# Side-chain replacements in a minibinder for a LIM zinc-binding protein

The target is a LIM zinc-binding domain-containing protein from unclassified Erysipelotrichaceae.

Target sequence: MAKKIKTTNGWIAYMLNEKEILKLKEVHCFGSVCDSCNNHLTKGYYVPILNHCMCEHCFMDWEKISRYCERDVKYEQQNIKWFESWLVYLGNENRYNTR

Starting minibinder: NEEEEFMRGKYAEAKRLFEELLAALKNDKKAVKILNSLIKLAEQLMKYSTNAMLDYFIHTMRKLLKRVGKTAPEVLVSRLIRLLRFFAEYRAQQ

Co-folded model of the target and the binder:
Amino acid sequence: MAKKIKTTNGWIAYMLNEKEILKLKEVHCFGSVCDSCNNHLTKGYYVPILNHCMCEHCFMDWEKISRYCERDVKYEQQNIKWFESWLVYLGNENRYNTR
Amino acid sequence: NEEEEFMRGKYAEAKRLFEELLAALKNDKKAVKILNSLIKLAEQLMKYSTNAMLDYFIHTMRKLLKRVGKTAPEVLVSRLIRLLRFFAEYRAQQ
């Protein structure tokens, strides 16, 4: 299951392992590349405020320069709701498939 | 509003520049990756502009300039510098 974290500057992110990224790709939630560098993505981070799935290098590079802005939180929350709905869907699919 | 339309125009201007740089630098694979990221960010900013996304856009434009400032055509580098200065100054006022 994706791990929800809070970045050092106050943004929400989700850590994604390879299995989670493959499942998200299968449902066309994300492609198979980092949205920031276009390298093939095997594990990484979903960053709701950017609506990006990012490799670790790009995530750390972004986090270093990010600044919290309360005016943007509504957009972040919309993307969080969207992304978590996919996690719920994939969690329910897993219960069926592992029976 | 007028500010949003003006800014959409500036993001569109930036996208056109990145597309010209992409054609000029297609053999520089690292530059191509940065340029594709910038085009995507410009398109997102034209649709909905946030300060967080603009910060990342400015940061990524600085990375592009560092990568290609000495190798890209001088006229394109000059346009990149002017746009980068514009966005940095605009963001500072937000």

All structures and binding changes here are a computer model's predictions, not measurements.

## Trial 1: N51L

What happens when leucine replaces the binder's Asn51, in helix 3?

Result: The design is more likely to bind, by the model, and becomes the parent for the next replacement. Leu51 keeps the packing against target Cys69 and the backbone hydrogen bond to Asp72, and also reaches Arg71. Leucine plausibly suits the nonpolar stretch of that arginine. Binder Tyr56 also gains packing against target Ser36.

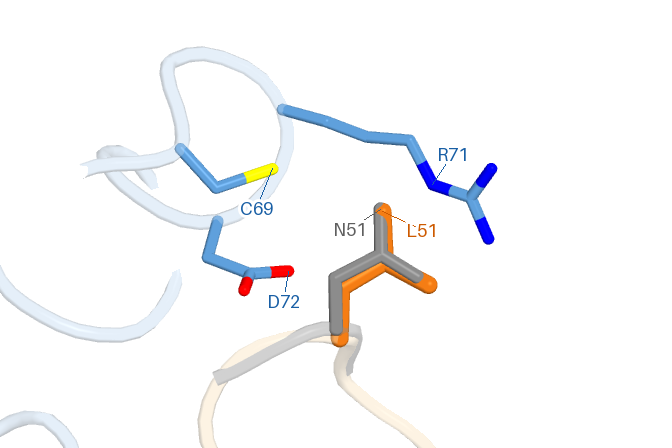
N51L, with the old side chain gray, the new one orange, and target Cys69, Arg71 and Asp72 blue. In every panel, a dashed line is a polar contact in that particular model; a bond that most other predictions lack is treated as absent in the text.

## Trial 2: M53V

How does valine compare with Met53 in helix 3?

Result: Binding is predicted to be about as likely, so the parent stays. Both side chains rest against target Leu50, suggesting that methionine's length is unnecessary.

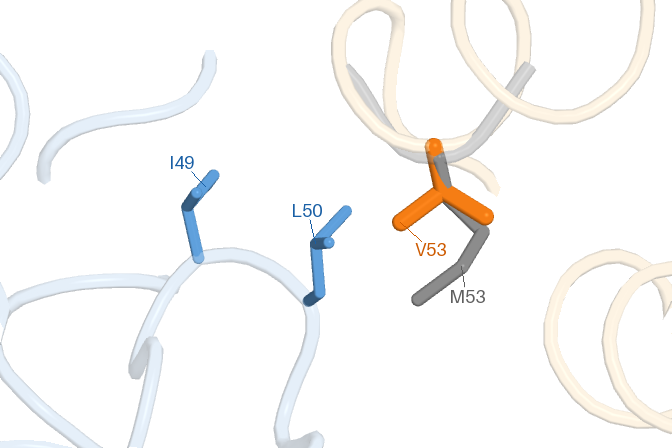
M53V beside target Ile49 and Leu50.

## Trial 3: N36K and A52E

What about lysine for Asn36 in helix 2, together with glutamate for Ala52 in helix 3?

Result: The model finds binding far less likely and cannot place the binder reliably. In the parent, Asn36 only grazes target Asn38, while Ala52 sits against target Ile49 and hydrogen-bonds through its backbone to Asp72. Glutamate may crowd this spot and repel Asp72, though neither replacement is tested alone.

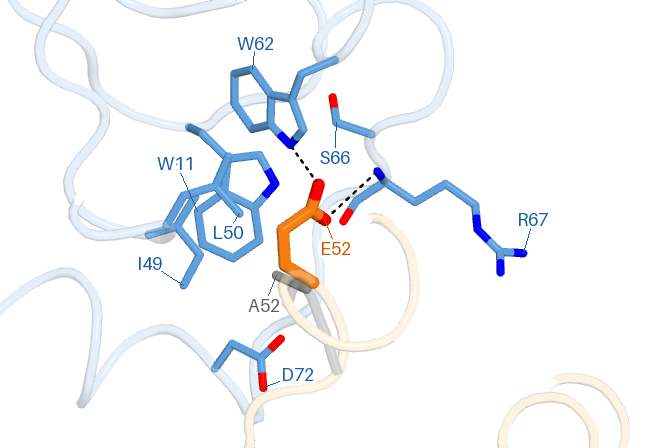
A52E among target residues including Trp11, Ile49 and Asp72.

## Trial 4: Y56R

What does arginine do in place of Tyr56 in helix 3?

Result: Predicted binding becomes much less likely, with no dependable arrangement of the complex. Tyr56 hydrogen-bonds to target Ser36 and lies against Ser36, Leu50, His52, Met54 and Trp62. This largely hydrophobic patch probably suits a ring better than a charge.

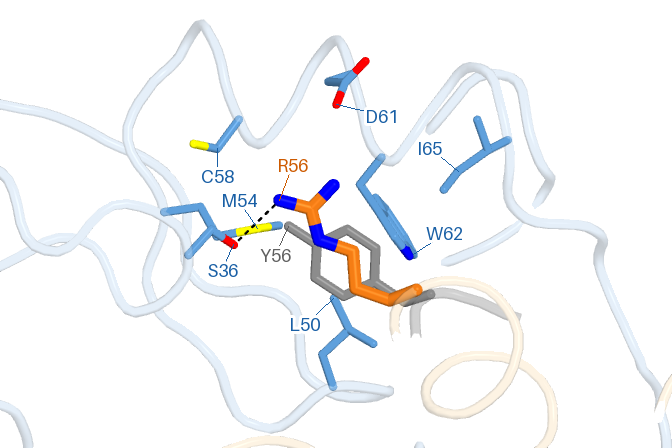
Y56R with target residues including Ser36, Leu50, Met54 and Trp62.

## Trial 5: Y48F

What if Tyr48, in a binder loop, becomes phenylalanine?

Result: The modelled chance of binding is about the same, and the parent keeps tyrosine. Either ring meets target Tyr75, so the hydroxyl appears dispensable.

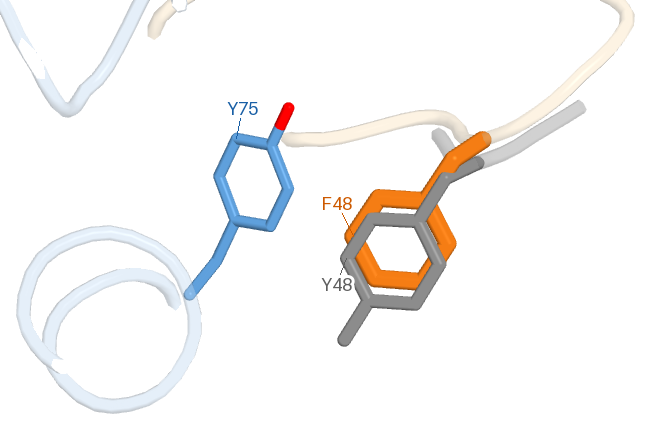
Y48F next to target Tyr75.

## Trial 6: S37L and T50N

How does the binder fare with leucine for Ser37 in helix 2 and asparagine for loop residue Thr50?

Result: It is more likely to bind, by the model, and both replacements enter the parent. Leu37 trades a hydrogen bond to the backbone of target Ser36 for packing against that residue. Asn50 stays against target Asp72 but leaves Tyr75. Elsewhere, binder Ala52 gains contact with target Trp11, and binder Tyr56 stops packing against Ser36. This trial alone cannot divide the credit.

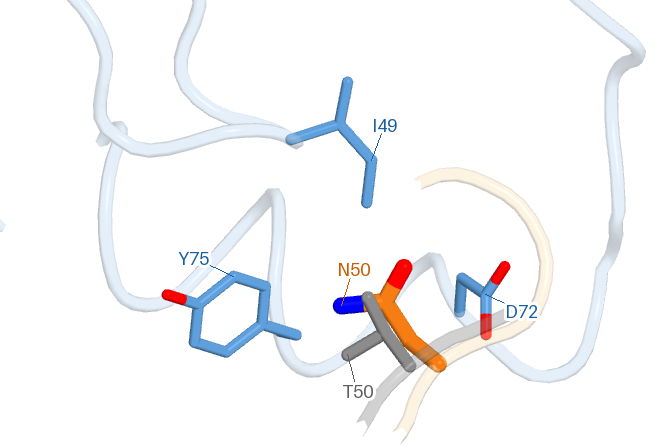
T50N near target Ile49, Asp72 and Tyr75.

## Trial 7: L37D and D55S

What follows when Leu37 becomes aspartate and Asp55, in helix 3, becomes serine?

Result: Binding is far less likely in the model, which yields no trustworthy complex. Serine cannot form Asp55's salt bridge to target Arg67, and aspartate at 37 would put a negative charge near target Asp35. Either could be responsible.

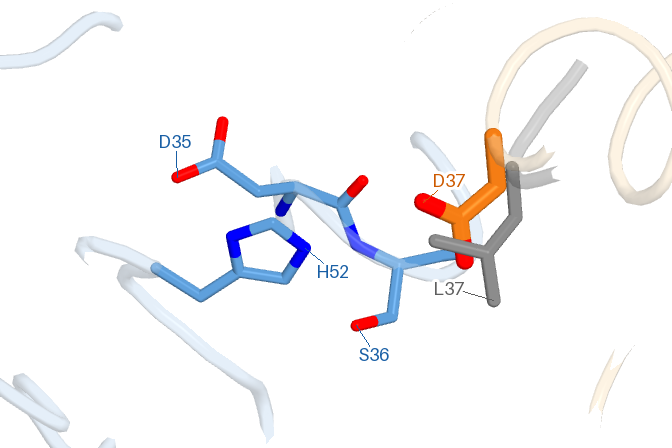
L37D near target Asp35, Ser36 and His52.

## Trial 8: L37S

What if Leu37 alone returns to serine?

Result: The design is much less likely to bind, by the model. Leucine packs against target Ser36, whereas serine now only brushes Asp35 and Ser36. With Asn50 present, leucine therefore matters, perhaps because it fills more space.

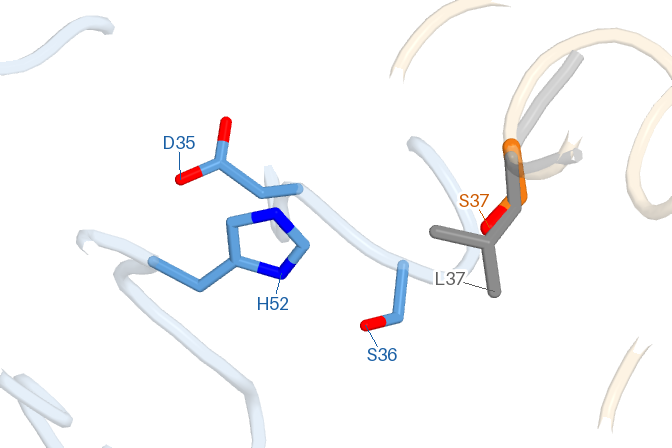
L37S beside target Asp35, Ser36 and His52.

## Trial 9: L37R and R91K

How about arginine for Leu37, paired with lysine for Arg91 in helix 4?

Result: The pair makes predicted binding far less likely and leaves the binder's placement uncertain. Lysine keeps the positive charge that the parent holds near target Arg67. Arginine may fit poorly in leucine's place against target Ser36, but the effects cannot be separated.

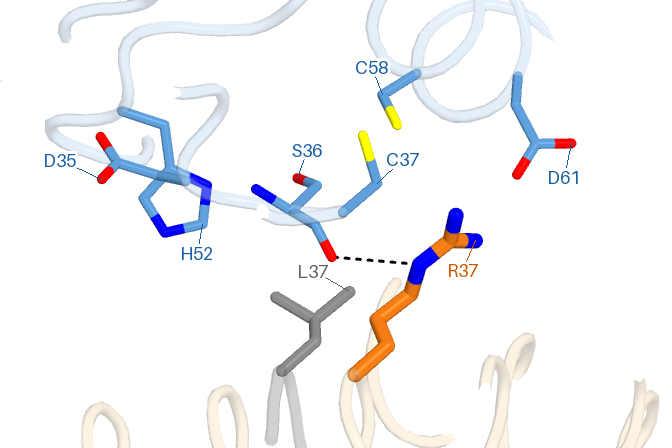
L37R with target residues including Asp35, Ser36, Cys37 and His52.

## Trial 10: N50I

What does isoleucine do in place of the loop's Asn50?

Result: The model rates binding less likely. Ile50 touches target Ile49 and Tyr75 as well as Asp72, but the binder shifts. Its Glu3 forms a salt bridge with target Arg71, while its Lys10 nears the like-charged Arg67. Helix 2 loses hydrogen bonds to target Asn39 and Asp35 and packing against Ser36, which may outweigh the local gain.

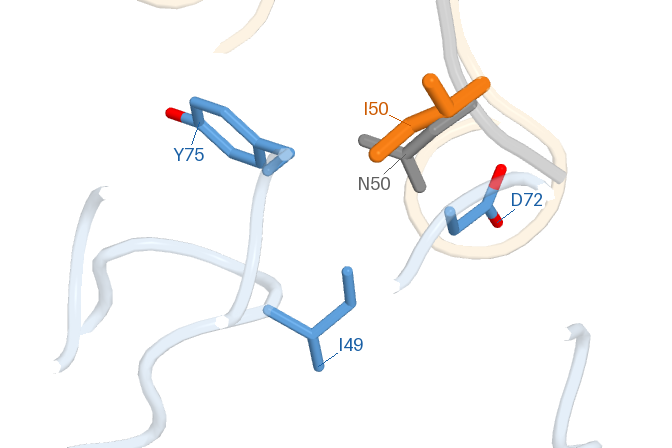
N50I with target Ile49, Asp72 and Tyr75.

## Trial 11: L37A and L41I

What happens in helix 2 when Leu37 becomes alanine and Leu41 becomes isoleucine?

Result: Binding is computed to be far less likely. Ala37 still meets target Ser36, and Ile41 sits against target His52, which Leu41 only skims. Binder Lys40 exchanges its hydrogen bond to target Asp35's backbone for one to Asn38, and binder Met53 and Tyr56 gain packing. These contacts do not readily explain so large a drop.

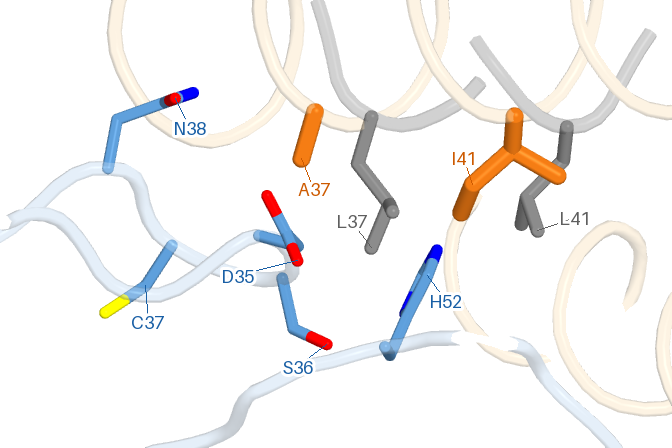
L37A and L41I with target residues including Asp35, Ser36, Asn38 and His52.

## Trial 12: K40E

What comes of reversing the charge of Lys40 in helix 2?

Result: By the model, the design is much less likely to bind. Lys40 forms a salt bridge with target Asp35 and hydrogen-bonds to its backbone. Glutamate, probably repelled, makes no lasting contact. Binder Gln44 also loses its hydrogen bonds to target Leu50 and His52.

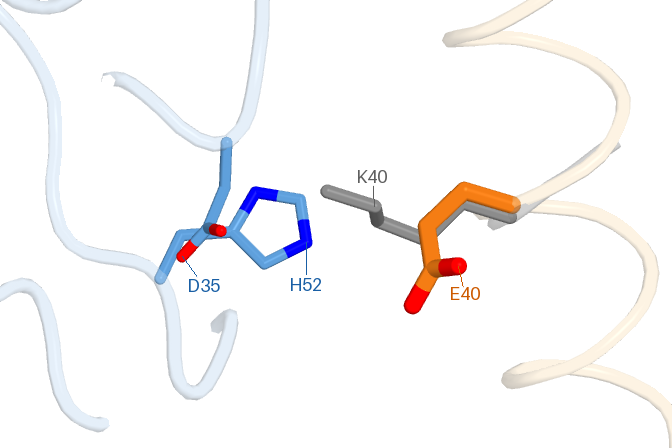
K40E near target Asp35 and His52.

## Trial 13: K33R and A52G

What if Lys33 in helix 2 becomes arginine while Ala52 becomes glycine?

Result: Binding is far less likely, by the model, and no reliable complex emerges. In the parent, Lys33 hydrogen-bonds to target Asn39, and Ala52 nestles against target Trp11 and Ile49. Glycine removes that methyl group and may loosen the helix, though arginine could also contribute.

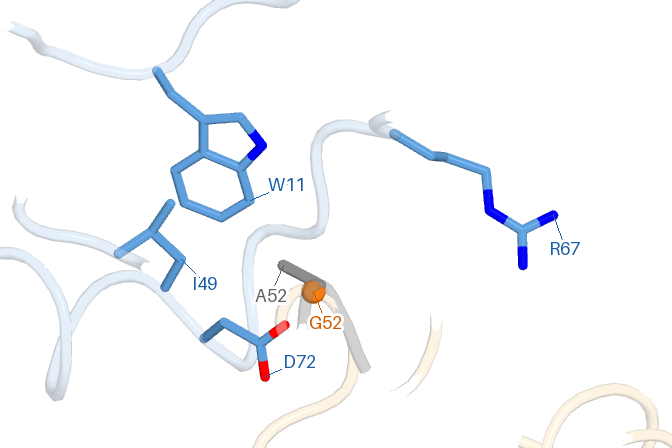
A52G with target Trp11, Ile49, Arg67 and Asp72.

## Trial 14: L41R and D55S

How does arginine for Leu41 combine with serine for Asp55?

Result: The predicted likelihood of binding falls sharply, with the binder's position unresolved. Leu41 lightly touches target His52, while Asp55 pairs with target Arg67. Both trials containing D55S fare badly, which hints that this salt bridge matters, but neither isolates it.

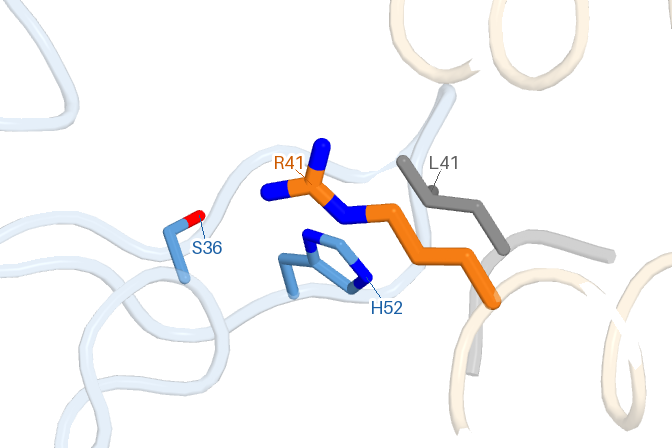
L41R near target Ser36 and His52.

## Trial 15: R91D

What is the effect of aspartate in place of Arg91?

Result: The model makes binding far less likely. Yet Arg91 sits near the like charge of target Arg67, and Asp91 forms a salt bridge with it. The contacts leave this outcome unexplained.

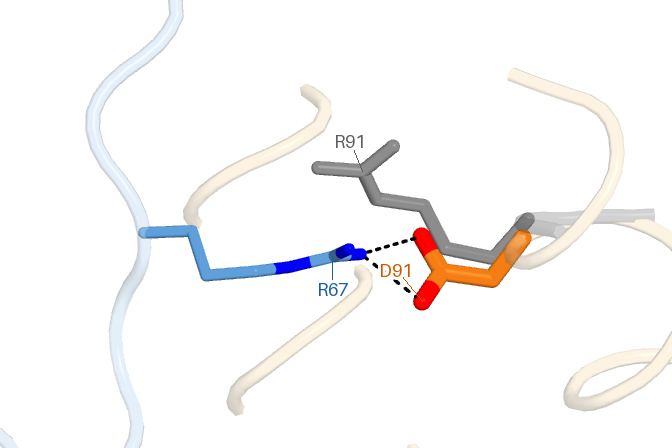
R91D beside target Arg67.

## Trial 16: H59E

How does glutamate compare with His59 in helix 3?

Result: This design is less likely to bind, by the model. Glu59 keeps contact with target Ile65 but loses histidine's hydrogen bond and packing with Asp61, plausibly through charge repulsion. Binder Lys63 loses its salt bridge to Asp61, and binder Tyr56 leaves target Met54.

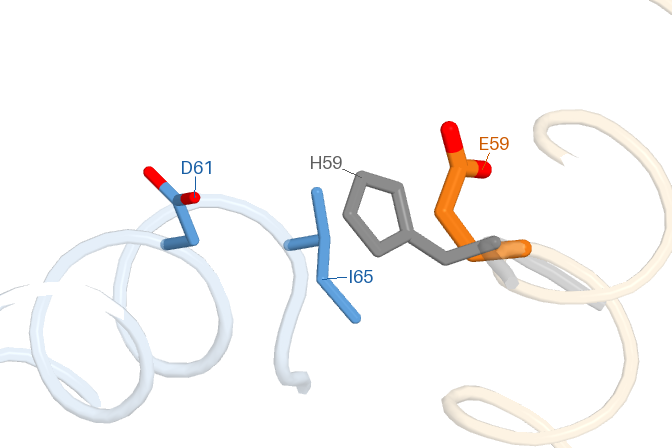
H59E with target Asp61 and Ile65.

## Trial 17: Y56W

What happens when Tyr56 becomes tryptophan?

Result: Binding is predicted to be less likely. Trp56 still meets target Leu50, Met54 and Trp62 and adds Asp61 and Ile65, but lacks the hydrogen bond to Ser36. Binder His59 and Lys63 lose their polar links to Asp61, suggesting that the larger ring disturbs its neighbors.

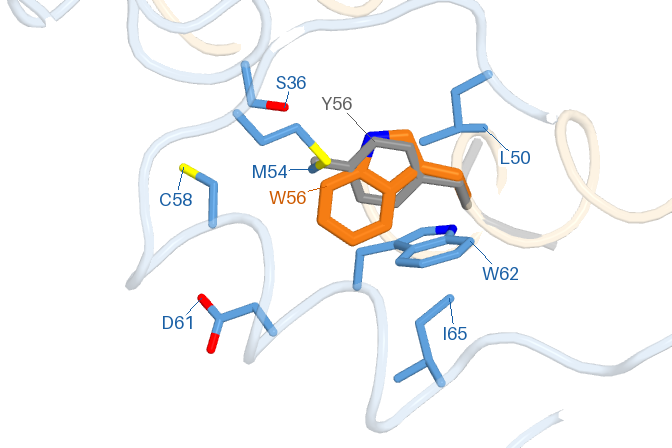
Y56W among target residues including Ser36, Met54, Asp61 and Trp62.

## Trial 18: R85E

What comes of reversing the charge of Arg85 in helix 4?

Result: The model finds binding more likely, and Glu85 joins the parent. Neither residue makes lasting contact with the target, so the contacts offer no explanation. An effect on the binder's own charge balance is possible.

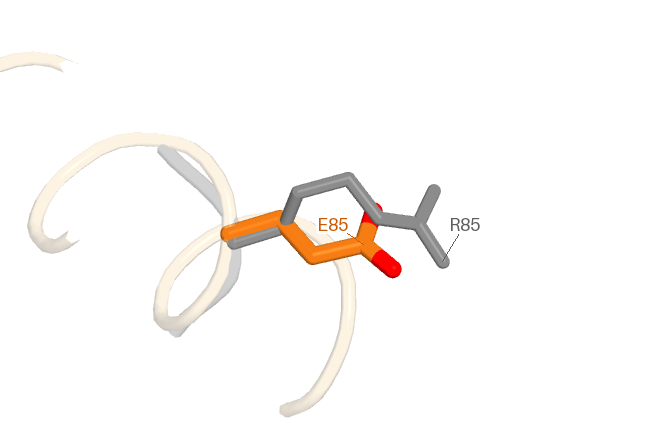
R85E, with no target residue close enough to draw.

## Trial 19: L51N

What if Leu51 returns to asparagine?

Result: The design is far less likely to bind, by the model, and cannot be placed with confidence. Leu51 lies against target Cys69 and Arg71, and losing that nonpolar packing is a plausible cause, consistent with trial 1.

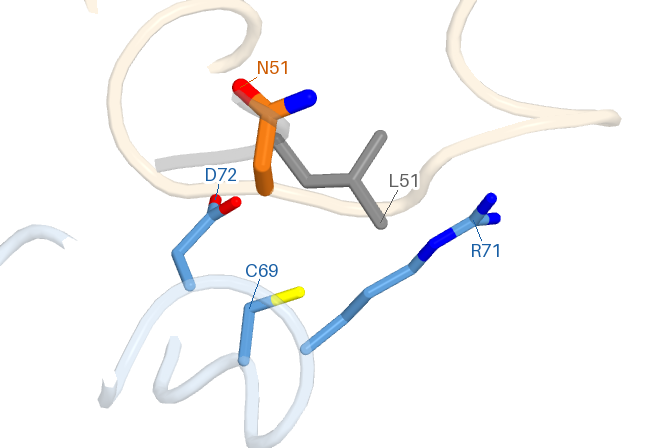
L51N with target Cys69, Arg71 and Asp72.

## S37L, T50N, N51L and R85E together

The best design comes from trial 18 and carries these four replacements. By the model, it is far more likely to bind than the starting design, and its interface is predicted with confidence.

Final sequence: NEEEEFMRGKYAEAKRLFEELLAALKNDKKAVKILNLLIKLAEQLMKYSNLAMLDYFIHTMRKLLKRVGKTAPEVLVSRLIRLLEFFAEYRAQQ

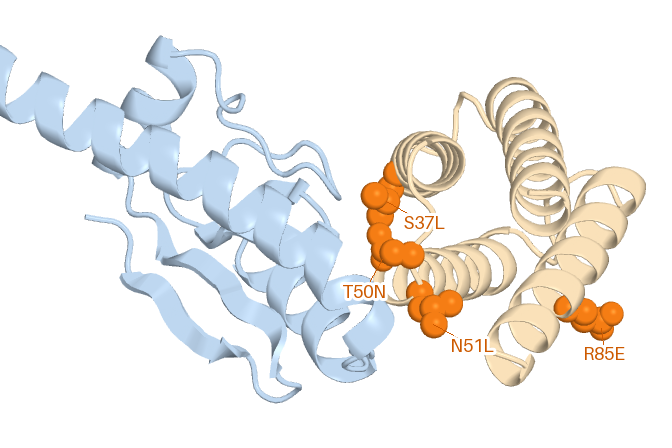
The final complex, with the target pale blue, the binder pale orange and the changed side chains as orange spheres.

## What this target wants from a binder

The predictions favor leucine at binder positions 37 and 51, against target Ser36 and the Cys69 and Arg71 patch respectively. Single reversions support both. They also favor tyrosine at 56, which combines hydrophobic packing with a hydrogen bond to target Ser36.

Near the target's acidic residues, the model prefers Lys40 by Asp35 and His59 by Asp61 over glutamate at either position. A small Ala52 and an acidic Asp55 look worth keeping, although that evidence comes from paired replacements. Phenylalanine at 48 and valine at 53 are tolerated, and glutamate at 85 helps without a direct contact.

The predictions argue against arginine or tryptophan at 56, isoleucine at 50 and aspartate at 91. Trp56, Ile50 and Asp91 all add appealing contacts yet make predicted binding less likely, so each replacement is best judged across the whole design.